# Engineering an antibody Fv against an MmcQ/YjbR family protein

The target was an MmcQ/YjbR family DNA-binding protein from Bacteroidota: MDIEKFRLFCLSLPDTDEGMPFQGFFLNSRSILVFYVHSKMFCLLDIDNFESCTIKCHTDKIEELKDKYLAVANPFNLSKKHWISVGFDKDLSDEKILKLVEDSYELVKKNPKKN

The starting binder was an antibody Fv: VH: EVQLVESGGGLVQPGGSLRLSCAASGFTFSNYTMNWVRQAPGKGLEWVGEIWPYANDGTTHYAESVKGRFTISRDDSKNSLYLQMNSLKTEDTAVYYCARIFSLGDLPTDPNARDEPWGQGTTVTVSS VL: DIVMTQTPLSLSVTPGQPASISCKSSQSLNVFNGSIFLNWVLQKPGQSPQRLIYEVSNRDSGVPDRFSGSGSGTDFTLKISRVEAEDVGVYYCMQNDDLVTFGQGTKLEIK

The two are predicted to dock like this:
């Protein structure tokens, strides 16, 4: 997976932006890039150690994906009910990973009244 | 200054129910994951569960020991965290604390966002 | 669940002497963006818990520099270079990498 290709794909989705909400907040929190749709997170990315992304997923699909794919694991410090980690360059193609990212975007976009 | 104040503890029989409250002040409550932690008499700390900000779907997680019996909720308009405890057992006897523990789901906009404040606790006693 | 195991469970220390508390996790804690979500929490007698150390080695504001944390993987340590009377209480390691779990606690007393 190419980091600039991944970033540009996320930003190509309508009404998205990016930010680093943890930069300068914790002494050891650094280059975490977060992608938003309508100010809600749909993807988190470590740009210094570009090995995986963290995305939302339908609760009903999470255990199936984790069982099927080595690339799919529990998220770091996030809800296991709604989030998954997806590893790059494992048993999922780049195309399938980007589809999962788009699914996360659509899921988050469909729930605009979260506040 | 940040304050967390628990209430609603008391004496209840096994199989009974009780609802705890935690009133928060001094930070943007709606931006942070909130936690319940308990401590049985003479024992260590045990995490009970968490609830995320509603901006991140208000996801809840529970320790296995309470899953299915306890429900965490929040009311951001009242800056309040709740713990509904059903089917109480004698092993649920503890001091219950509310706490703010960091999560990547947080929206850390407050100057005190690094802090992990704890309340004073409220005592729940489950006995026949 | 990640199980956190502390040793010793009790310490009795002469004032001015060092103390060391070990914490072992049942699985390696993840390194996330250079951080490991391992913390140390102190509960003084009759008080609520309070965090001392976050992300292995970072002291919270107001924590004396005689407290230091270290470790990686499964093995973490809290050291107090010179124990003072105000240090009495129960010390817990706490991970928040995968949900939240605490060690059993180490009770520190003055001889």
């Amino acid at each position: 997976m190419d980091i600039e290709k991944f970033r540009l794909f996320c930003l190509s989705l309508p009404d998205t932006d990016e930010g680093m909400p943890f930069q300068g907040f914790f002494l050891n929190s650094r280059s975490i890039l977060v992608f938003y749709v309508h100010s809600k997170m749909f993807c988190l990315l470590d740009i210094d150690n570009f090995e995986s992304c963290t995305i939302k997923c339908h609760t009903d699909k999470i255990e199936e994906l984790k069982d099927k794919y080595l690339a799919v694991a529990n998220p770091f410090n996030l809800s296991k009910k709604h989030w998954i980690s997806v590893g790059f360059d494992k048993d999922l193609s780049d195309e399938k990973i980007l589809k999962l990212v788009e699914d996360s975007y659509e899921l988050v976009k469909k729930n605009p009244k979260k506040n | 200054e940040v304050q967390l104040v628990e209430s609603g503890g008391g004496l209840v029989q096994p199989g009974g129910s009780l609802r705890l409250s935690c009133a928060a002040s001094g930070f943007t409550f709606s931006n942070y994951t909130m936690n319940w932690v308990r401590q049985a008499p003479g024992k260590g700390l045990e995490w009970v569960g968490e609830i995320w900000p509603y901006a991140n779907d208000g996801t809840t997680h529970y320790a296995e020991s309470v899953k299915g019996r306890f429900t965490i909720s929040r009311d951001d308009s009242k800056n309040s965290l709740y713990l509904q405890m059903n089917s109480l057992k004698t092993e649920d006897t503890a001091v219950y604390y509310c706490a703010r523990i960091f999560s990547l789901g947080d929206l850390p906009t407050d100057p005190n966002a690094r802090d992990e404040p704890w309340g004073q606790g409220t005592t729940v006693t489950v006995s026949s | 669940d990640i199980v956190m195991t502390q040793t010793p469970l009790s310490l009795s220390v002469t004032p001015g002497q060092p103390a060391s508390i070990s914490c072992k996790s049942s699985q390696s804690l993840n390194v996330f963006n250079g951080s490991i979500f391992l913390n140390w929490v102190l509960q003084k007698p009759g008080q609520s818990p309070q965090r001392l150390i976050y992300e292995v080695s970072n002291r919270d504001s107001g924590v004396p520099d005689r407290f230091s944390g270290s470790g990686s993987g499964t093995d973490f340590t809290l050291k107090i270079s010179r124990v003072e009377a105000e240090d009495v209480g129960v010390y817990y390691c706490m991970q928040n990498d995968d949900l939240v779990t605490f060690g059993q606690g180490t009770k520190l007393e003055i001889k």

The site centered on two target loops, one bearing Phe22, Phe25 and Phe26, the other Phe76, Asn77 and Leu78. CDR-H3 contacted both, flanked by CDR-H2 near target Met41 and CDR-L1 near target Ile32. Below, binder residues are marked VH or VL, and unmarked residues belong to the target. Numbering is sequential along each chain.

Nothing was measured in the laboratory: the structures were predicted, and every outcome was judged by computation. Each round was compared with the working design, the best variant up to that point.

## CDR-H3 and CDR-H2

Round 1 made the substitution VH Pro108Met in CDR-H3, where the proline rested against Phe22 and Phe25. The change was computed to be unfavorable. No binding arrangement could be modelled reliably, but the rigid proline ring may have helped shape the loop against the two phenylalanines.

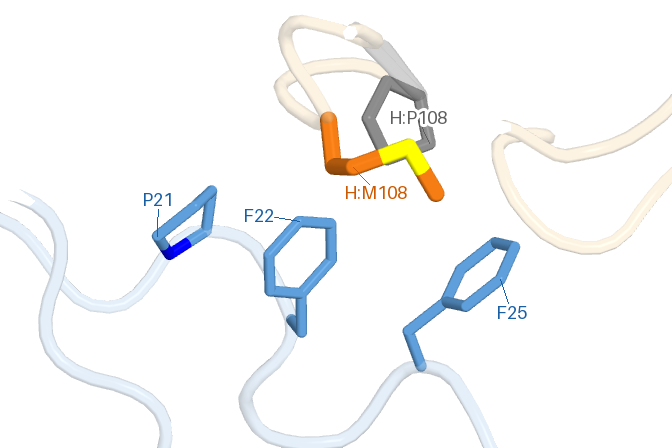
VH Pro108Met is shown with the old side chain in gray, the new one in orange, and target Pro21, Phe22 and Phe25 in blue. Only one of the repeated predictions is pictured each time, with dashes for its possible hydrogen bonds; the text counts only contacts that most of the models share.

Round 2 introduced VH Gly58Tyr in CDR-H2, where glycine had no consistent target contact. It was computed to be strongly favorable and entered the working design. The tyrosine lay against the C-terminal Asn115, while Lys40 gained packing from VH Tyr54 and a salt bridge with VH Asp57. Replacing flexible glycine with a large ring probably both added surface and settled the neighboring residues.

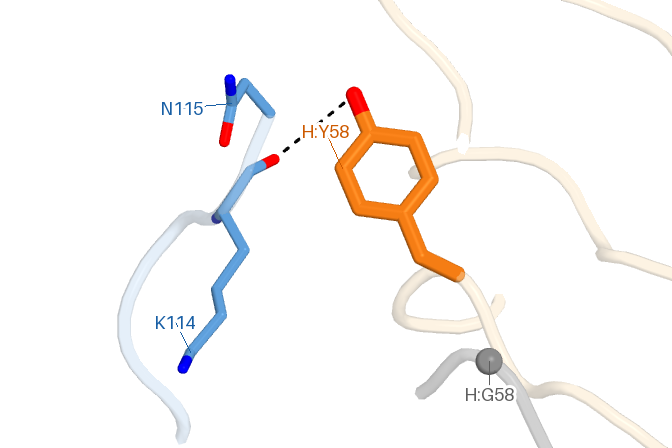
VH Gly58Tyr is shown with target Lys114 and Asn115.

## CDR-L1 and the loops around Phe76

Round 3 combined VH Phe102Leu, VH Ala113Tyr and VL Asn33Asp. VH Phe102 had touched Phe22, Phe25 and Phe26, VH Ala113 had met Phe25, and VL Asn33 had adjoined Arg30 and Ile32. The set was computed to be strongly unfavorable. With no trustworthy model of the complex, lost aromatic packing, crowding and the added charge all remained possible causes.

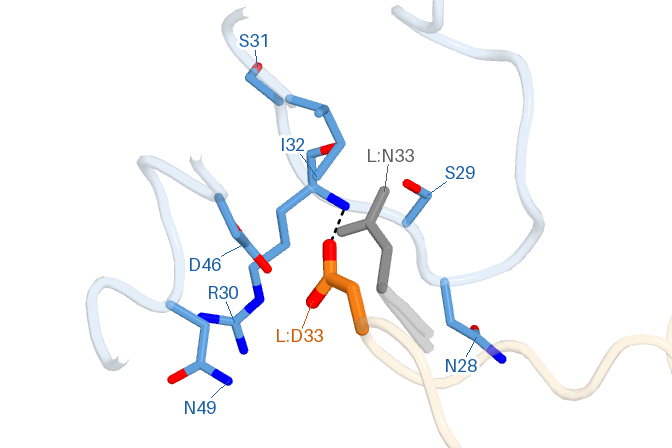
VL Asn33Asp is shown with target Arg30, Ile32 and Asp46.

Round 4 tested VH Tyr58Asn, VL Phe32Leu and VL Glu55Tyr. VH Tyr58 had contacted Asn115, VL Phe32 had nestled among Phe26, Ile32, Leu44 and Phe76, and VL Glu55 had touched Phe26. This combination was computed to be highly unfavorable. Although VL Tyr55 added Leu27, VH Asn58 lost Asn115, and VL Leu32 no longer reached Ile32 or Leu44. Removing two well-placed rings probably cost more than the new one supplied.

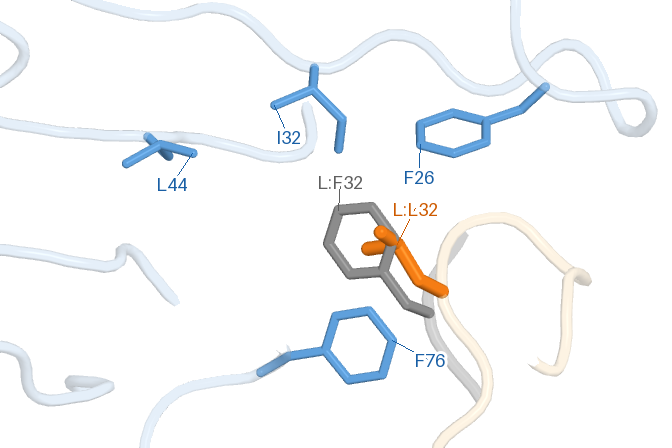
VL Phe32Leu is shown with target Phe26, Ile32, Leu44 and Phe76.

Round 5 paired VL Asn33Asp, beside Arg30 and Ile32, with VL Asp97Tyr in CDR-L3, where aspartate had touched Phe76 and hydrogen-bonded to Asn77. The pair was computed to be strongly unfavorable. VL Tyr97 kept Phe76 and the main-chain bond to Asn77 but lost a second bond. VL Asp33 sat near the similarly charged Asp46, and both it and VL Phe32 lost Ile32. CDR-L1 may have been displaced, although neither substitution was tested alone.

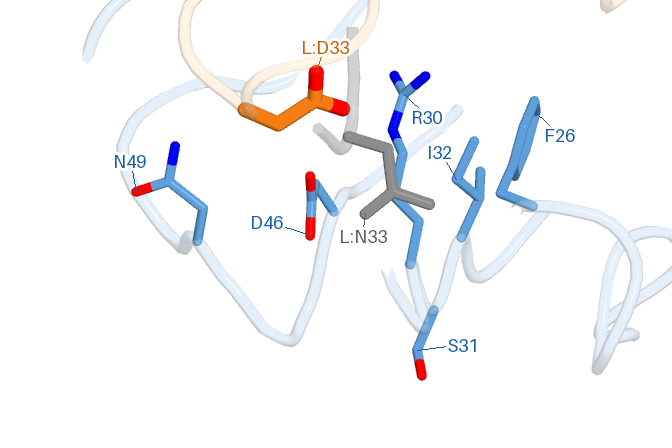
VL Asn33Asp is shown with target Phe26, Arg30, Ile32 and Asp46.

Round 6 made VH Asn56Gln, VL Phe32Tyr and VL Phe37Met. The asparagine had grazed Met41, Leu78 and Trp83, VL Phe32 had occupied its hydrophobic patch, and VL Phe37 had bridged Phe26 and Phe76. Together they were computed to be highly unfavorable. VH Gln56 remained marginal and VL Met37 kept both partners, but VL Tyr32 exchanged Phe26 and Leu44 for Arg30 and Asp46. Its hydroxyl may have suited the nonpolar patch poorly, and a lost main-chain bond between VH Ala55 and Met41 may also have mattered.

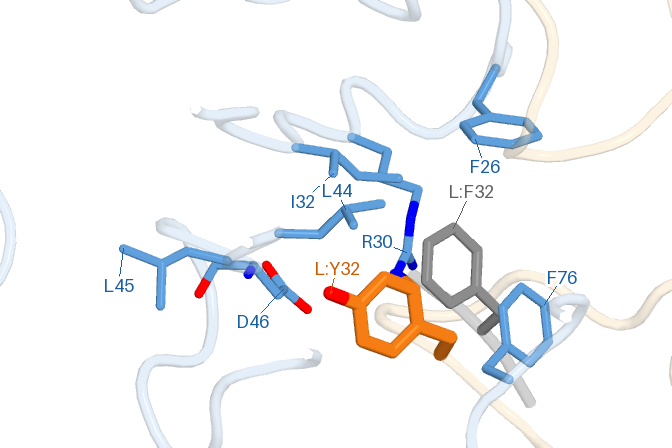
VL Phe32Tyr is shown with target Phe26, Ile32, Leu44, Asp46 and Phe76.

Round 7 combined VH Asn56Leu, at that same loose contact, with VL Asn30Arg and VL Asn96His. VL Asn30 had touched Phe76, and the backbone of VL Asn96 had bonded to Asn77. The set was computed to be favorable, and all three were carried forward. VH Leu56 settled against Met41 and Trp83, VL Arg30 added hydrogen bonds to the backbone of Asn74 and Pro75, and VL His96 preserved the existing bond. Closer nonpolar packing plausibly helped, but this round could not apportion the credit.

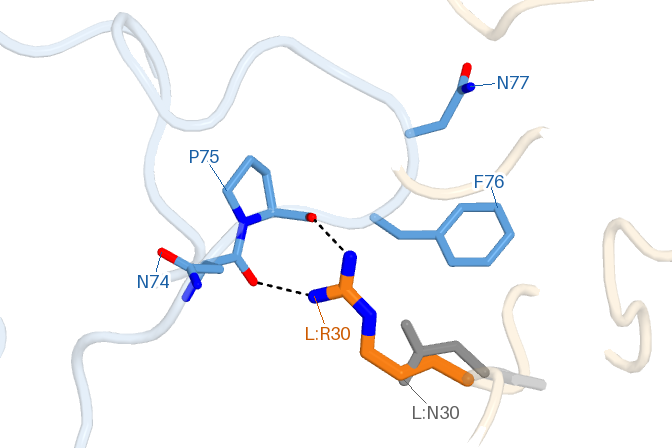
VL Asn30Arg is shown with target Asn74, Pro75, Phe76 and Asn77.

Round 8 introduced VH Tyr58Pro, VL Gly34Tyr and VL Phe37Tyr. VH Tyr58 had met Asn115, VL Gly34 had brushed Arg30, and VL Phe37 had contacted Phe26, Phe76 and Asn77. The result was computed to be strongly unfavorable. VH Pro58 lost its contact, VL Tyr34 scarcely reached Asp48, and VL Tyr37 gave up Phe26 while bonding to Arg30. New polar contacts apparently did not compensate for lost packing or possible changes in loop shape.

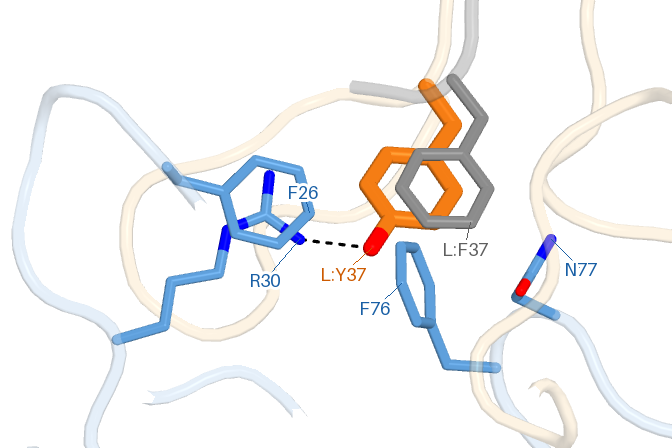
VL Phe37Tyr is shown with target Phe26, Arg30, Phe76 and Asn77.

## The rim of the site

Round 9 tested VH Asp115Val at a CDR-H3 position with no persistent target contact. It was computed to be roughly neutral and was not retained. Valine also stayed clear of the target, which probably explained the indifference.

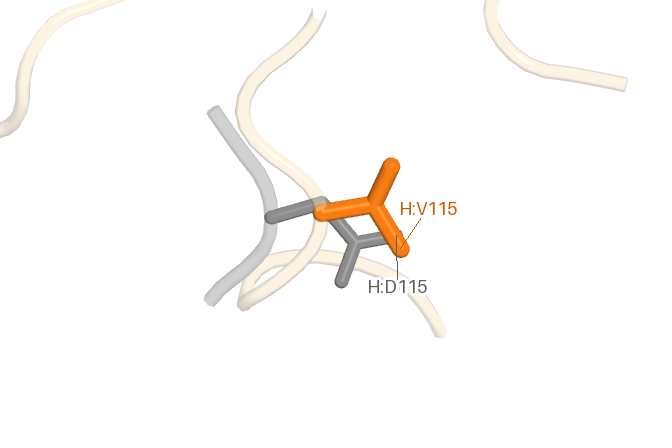
VH Asp115Val is shown with no target residue near enough to draw.

Round 10 paired VL Arg30Tyr with VL Asp98Ser. The arginine had bonded to Asn74 and Pro75 and touched Phe76, while the aspartate had formed a salt bridge with Lys80. The pair was computed to be about neutral, leaving the working design unchanged. VL Tyr30 kept only Phe76, and VL Ser98 hardly met Lys80, suggesting that the lost polar interactions contributed little overall.

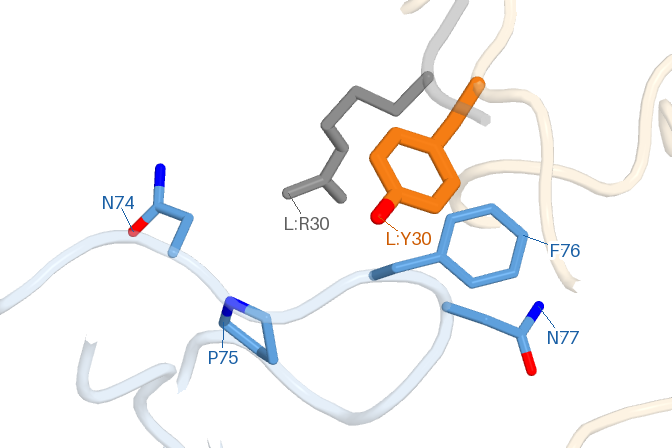
VL Arg30Tyr is shown with target Asn74, Pro75, Phe76 and Asn77.

Round 11 replaced the same arginine with the starting residue, VL Arg30Asn. This was computed to make little difference, and arginine stayed. Asparagine touched Phe76 without bonding to Asn74 or Pro75. The gain in round 7 therefore probably owed more to VH Leu56, VL His96 or both.

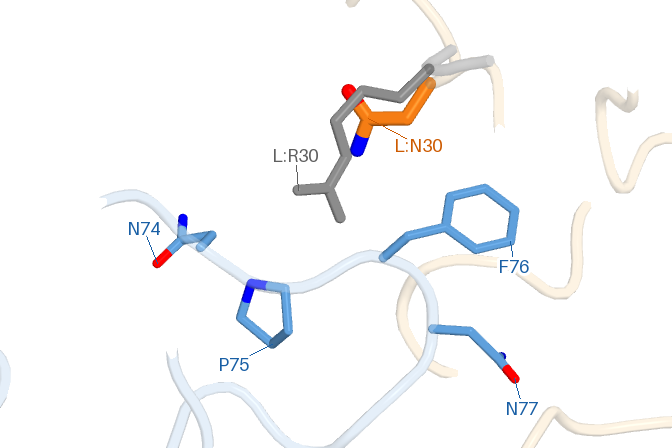
VL Arg30Asn is shown with target Asn74, Pro75, Phe76 and Asn77.

Round 12 made VH Leu56Asp, where leucine lay against Met41 and Trp83. It was computed to be essentially neutral and was not adopted. Aspartate kept both contacts, hydrogen-bonded to Trp83 and formed a salt bridge with Lys56, while VH Asp57 lost its own bridge to that lysine. Gains and losses appeared to cancel, so the position did not seem to require a hydrophobic residue.

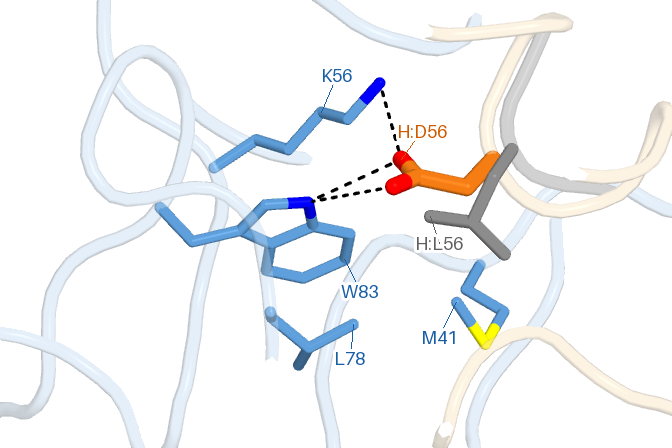
VH Leu56Asp is shown with target Met41, Lys56, Leu78 and Trp83.

## The two central target loops and their flanks

Round 13 combined VH Tyr54Lys, VH Pro108Gly and VL Asn33Arg. The tyrosine had covered Ser39 and Lys40, the proline Pro21, Phe22 and Phe25, and the asparagine Arg30 and Ile32. The set was computed to be strongly unfavorable. VL Arg33 formed salt bridges with Asp46 and Asp48, but both new VH residues nearly lost contact, and VH Leu104 parted from Leu44 and Leu78. The lost packing probably outweighed any benefit from charge pairing.

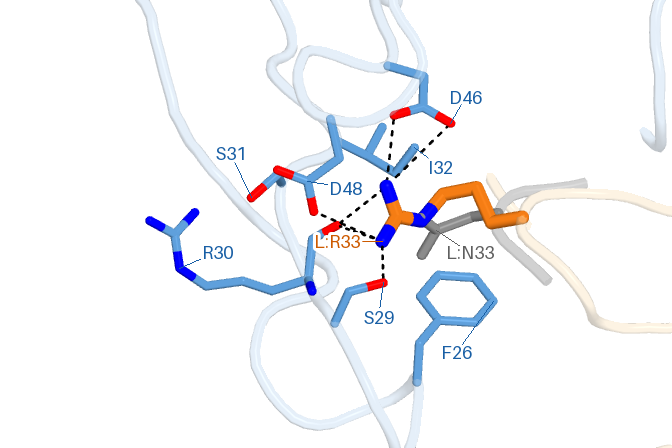
VL Asn33Arg is shown with target Ser29, Arg30, Ile32, Asp46 and Asp48.

Round 14 tested VH Tyr58Ala, VH Leu107Trp and VL Arg30Glu, whose old residues had touched Asn115, Pro21 and the stretch from Asn74 to Phe76, respectively. The outcome was computed to be highly unfavorable. Alanine lost Asn115, tryptophan met Ser39 instead of Pro21, and glutamate kept only Phe76. VH Tyr54 also left Ser39 and Lys40, perhaps crowded by the tryptophan or deprived of support from VH Tyr58.

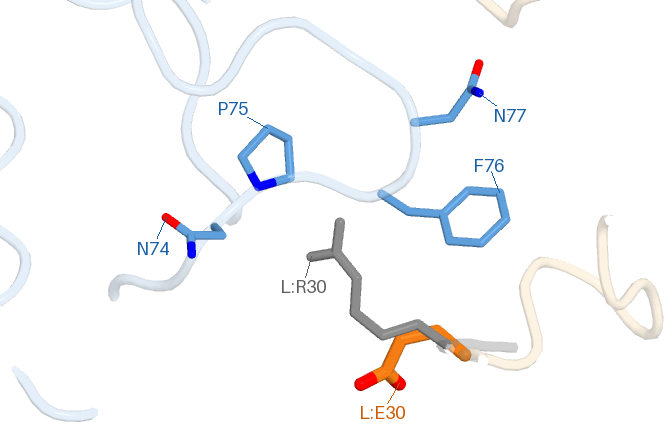
VL Arg30Glu is shown with target Asn74, Pro75, Phe76 and Asn77.

Round 15 introduced VH Tyr54Asn, VH Phe102Trp and VH Ser103Phe. The tyrosine had rested on Ser39 and Lys40, the phenylalanine on Phe22, Phe25 and Phe26, and the serine only lightly on Phe22 and Asn77. These were computed to be strongly unfavorable together. VH Asn54 hydrogen-bonded to Lys40, VH Trp102 kept all three phenylalanines, and VH Phe103 pressed against Asn77 and Leu78, while VH Leu104 lost Phe76. Added bulk may have disturbed CDR-H3, compounding the loss of tyrosine packing.

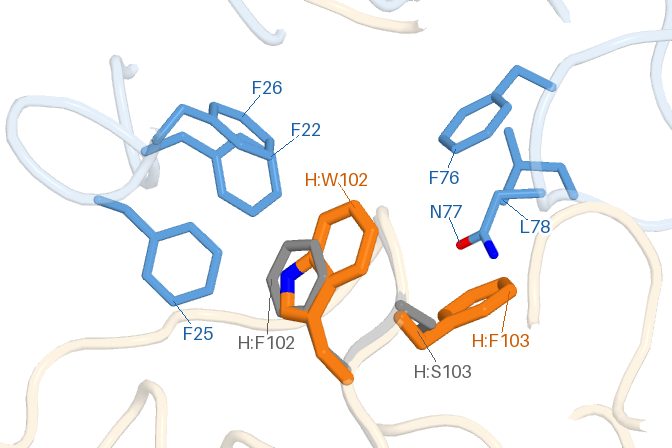
VH Phe102Trp and VH Ser103Phe are shown with target Phe22, Phe25, Phe26, Phe76, Asn77 and Leu78.

Round 16 made VH Arg114Asn, where arginine had leaned on Phe25 and bonded to the backbone of Gly24 and Phe25. It was computed to be about neutral and was not kept. Asparagine only grazed Phe25, but VL Asn33 gained bonds to Asp46 and Asp48, which may have offset the loss.

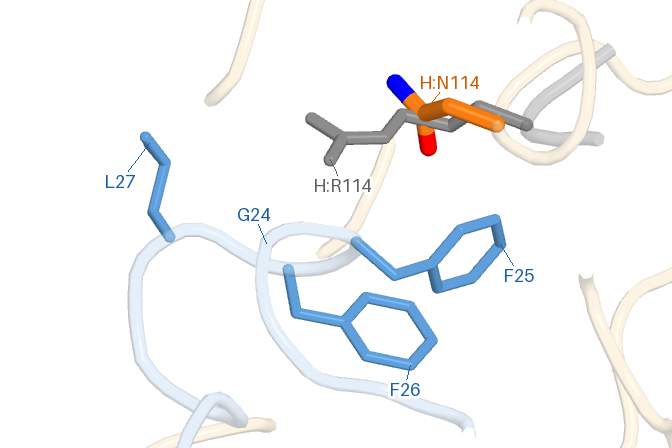
VH Arg114Asn is shown with target Gly24, Phe25, Phe26 and Leu27.

Round 17 paired VH Trp52Pro with VL Asp97Glu. The tryptophan had lain against Asn77 and Leu78, and the aspartate had touched Phe76 and bonded to Asn77. The pair was computed to be favorable and joined the working design. VH Pro52 made no consistent contact, VL Glu97 kept Phe76 and the main-chain bond to Asn77, and VH Ser103 gained a hydrogen bond to Asn77. Removing the tryptophan may have made room for that bond, but the contacts did not clearly explain the gain or assign it to either substitution.

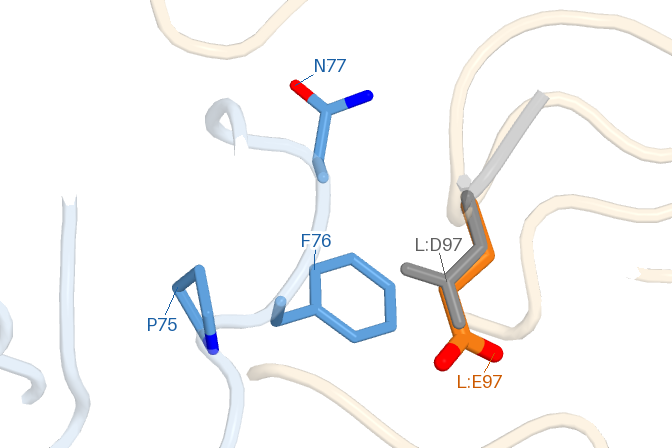
VL Asp97Glu is shown with target Pro75, Phe76 and Asn77.

## The whole interface

The best design came from round 17: VH: EVQLVESGGGLVQPGGSLRLSCAASGFTFSNYTMNWVRQAPGKGLEWVGEIPPYALDYTTHYAESVKGRFTISRDDSKNSLYLQMNSLKTEDTAVYYCARIFSLGDLPTDPNARDEPWGQGTTVTVSS VL: DIVMTQTPLSLSVTPGQPASISCKSSQSLRVFNGSIFLNWVLQKPGQSPQRLIYEVSNRDSGVPDRFSGSGSGTDFTLKISRVEAEDVGVYYCMQHEDLVTFGQGTKLEIK

It carried VH Trp52Pro, VH Asn56Leu, VH Gly58Tyr, VL Asn30Arg, VL Asn96His and VL Asp97Glu. Together these were computed to be strongly favorable relative to the start, and the interface was predicted with confidence.

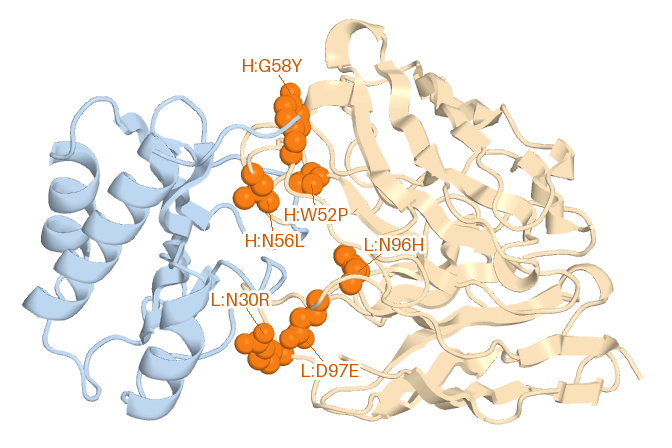
The final complex is shown with the target in pale blue, the binder in pale orange, and side chains that differ from the start as orange spheres.

The predictions favored a binder that covered the target's phenylalanines with closely fitting nonpolar side chains. VH Phe102 and VH Pro108 met Phe22 and Phe25, VH Leu104 spanned both central loops, and VL Phe32 and VL Phe37 met Phe76. Asn77 was the polar center, bonded by VH Ser103 and the backbones of VH Leu104, VL His96 and VL Glu97.

On the flanks, the predictions favored tyrosine at VH 58, the only substitution to give a large gain alone. Its Asn115 contact was absent from the final model, so it may have acted mainly through loop shape. They also supported keeping VH Tyr54 against Lys40 and a neutral asparagine at VL 33, though only through combined substitutions. Leucine or aspartate served at VH 56, and VL 30, VL 98, VH 114 and VH 115 tolerated change.

The predictions argued against replacing VH Pro108 and, less separably, against enlarging the center of CDR-H3 or shrinking or hydroxylating the CDR-L1 phenylalanines. Variants that added salt bridges or hydrogen bonds at the rim while giving up this packing were generally computed to be unfavorable.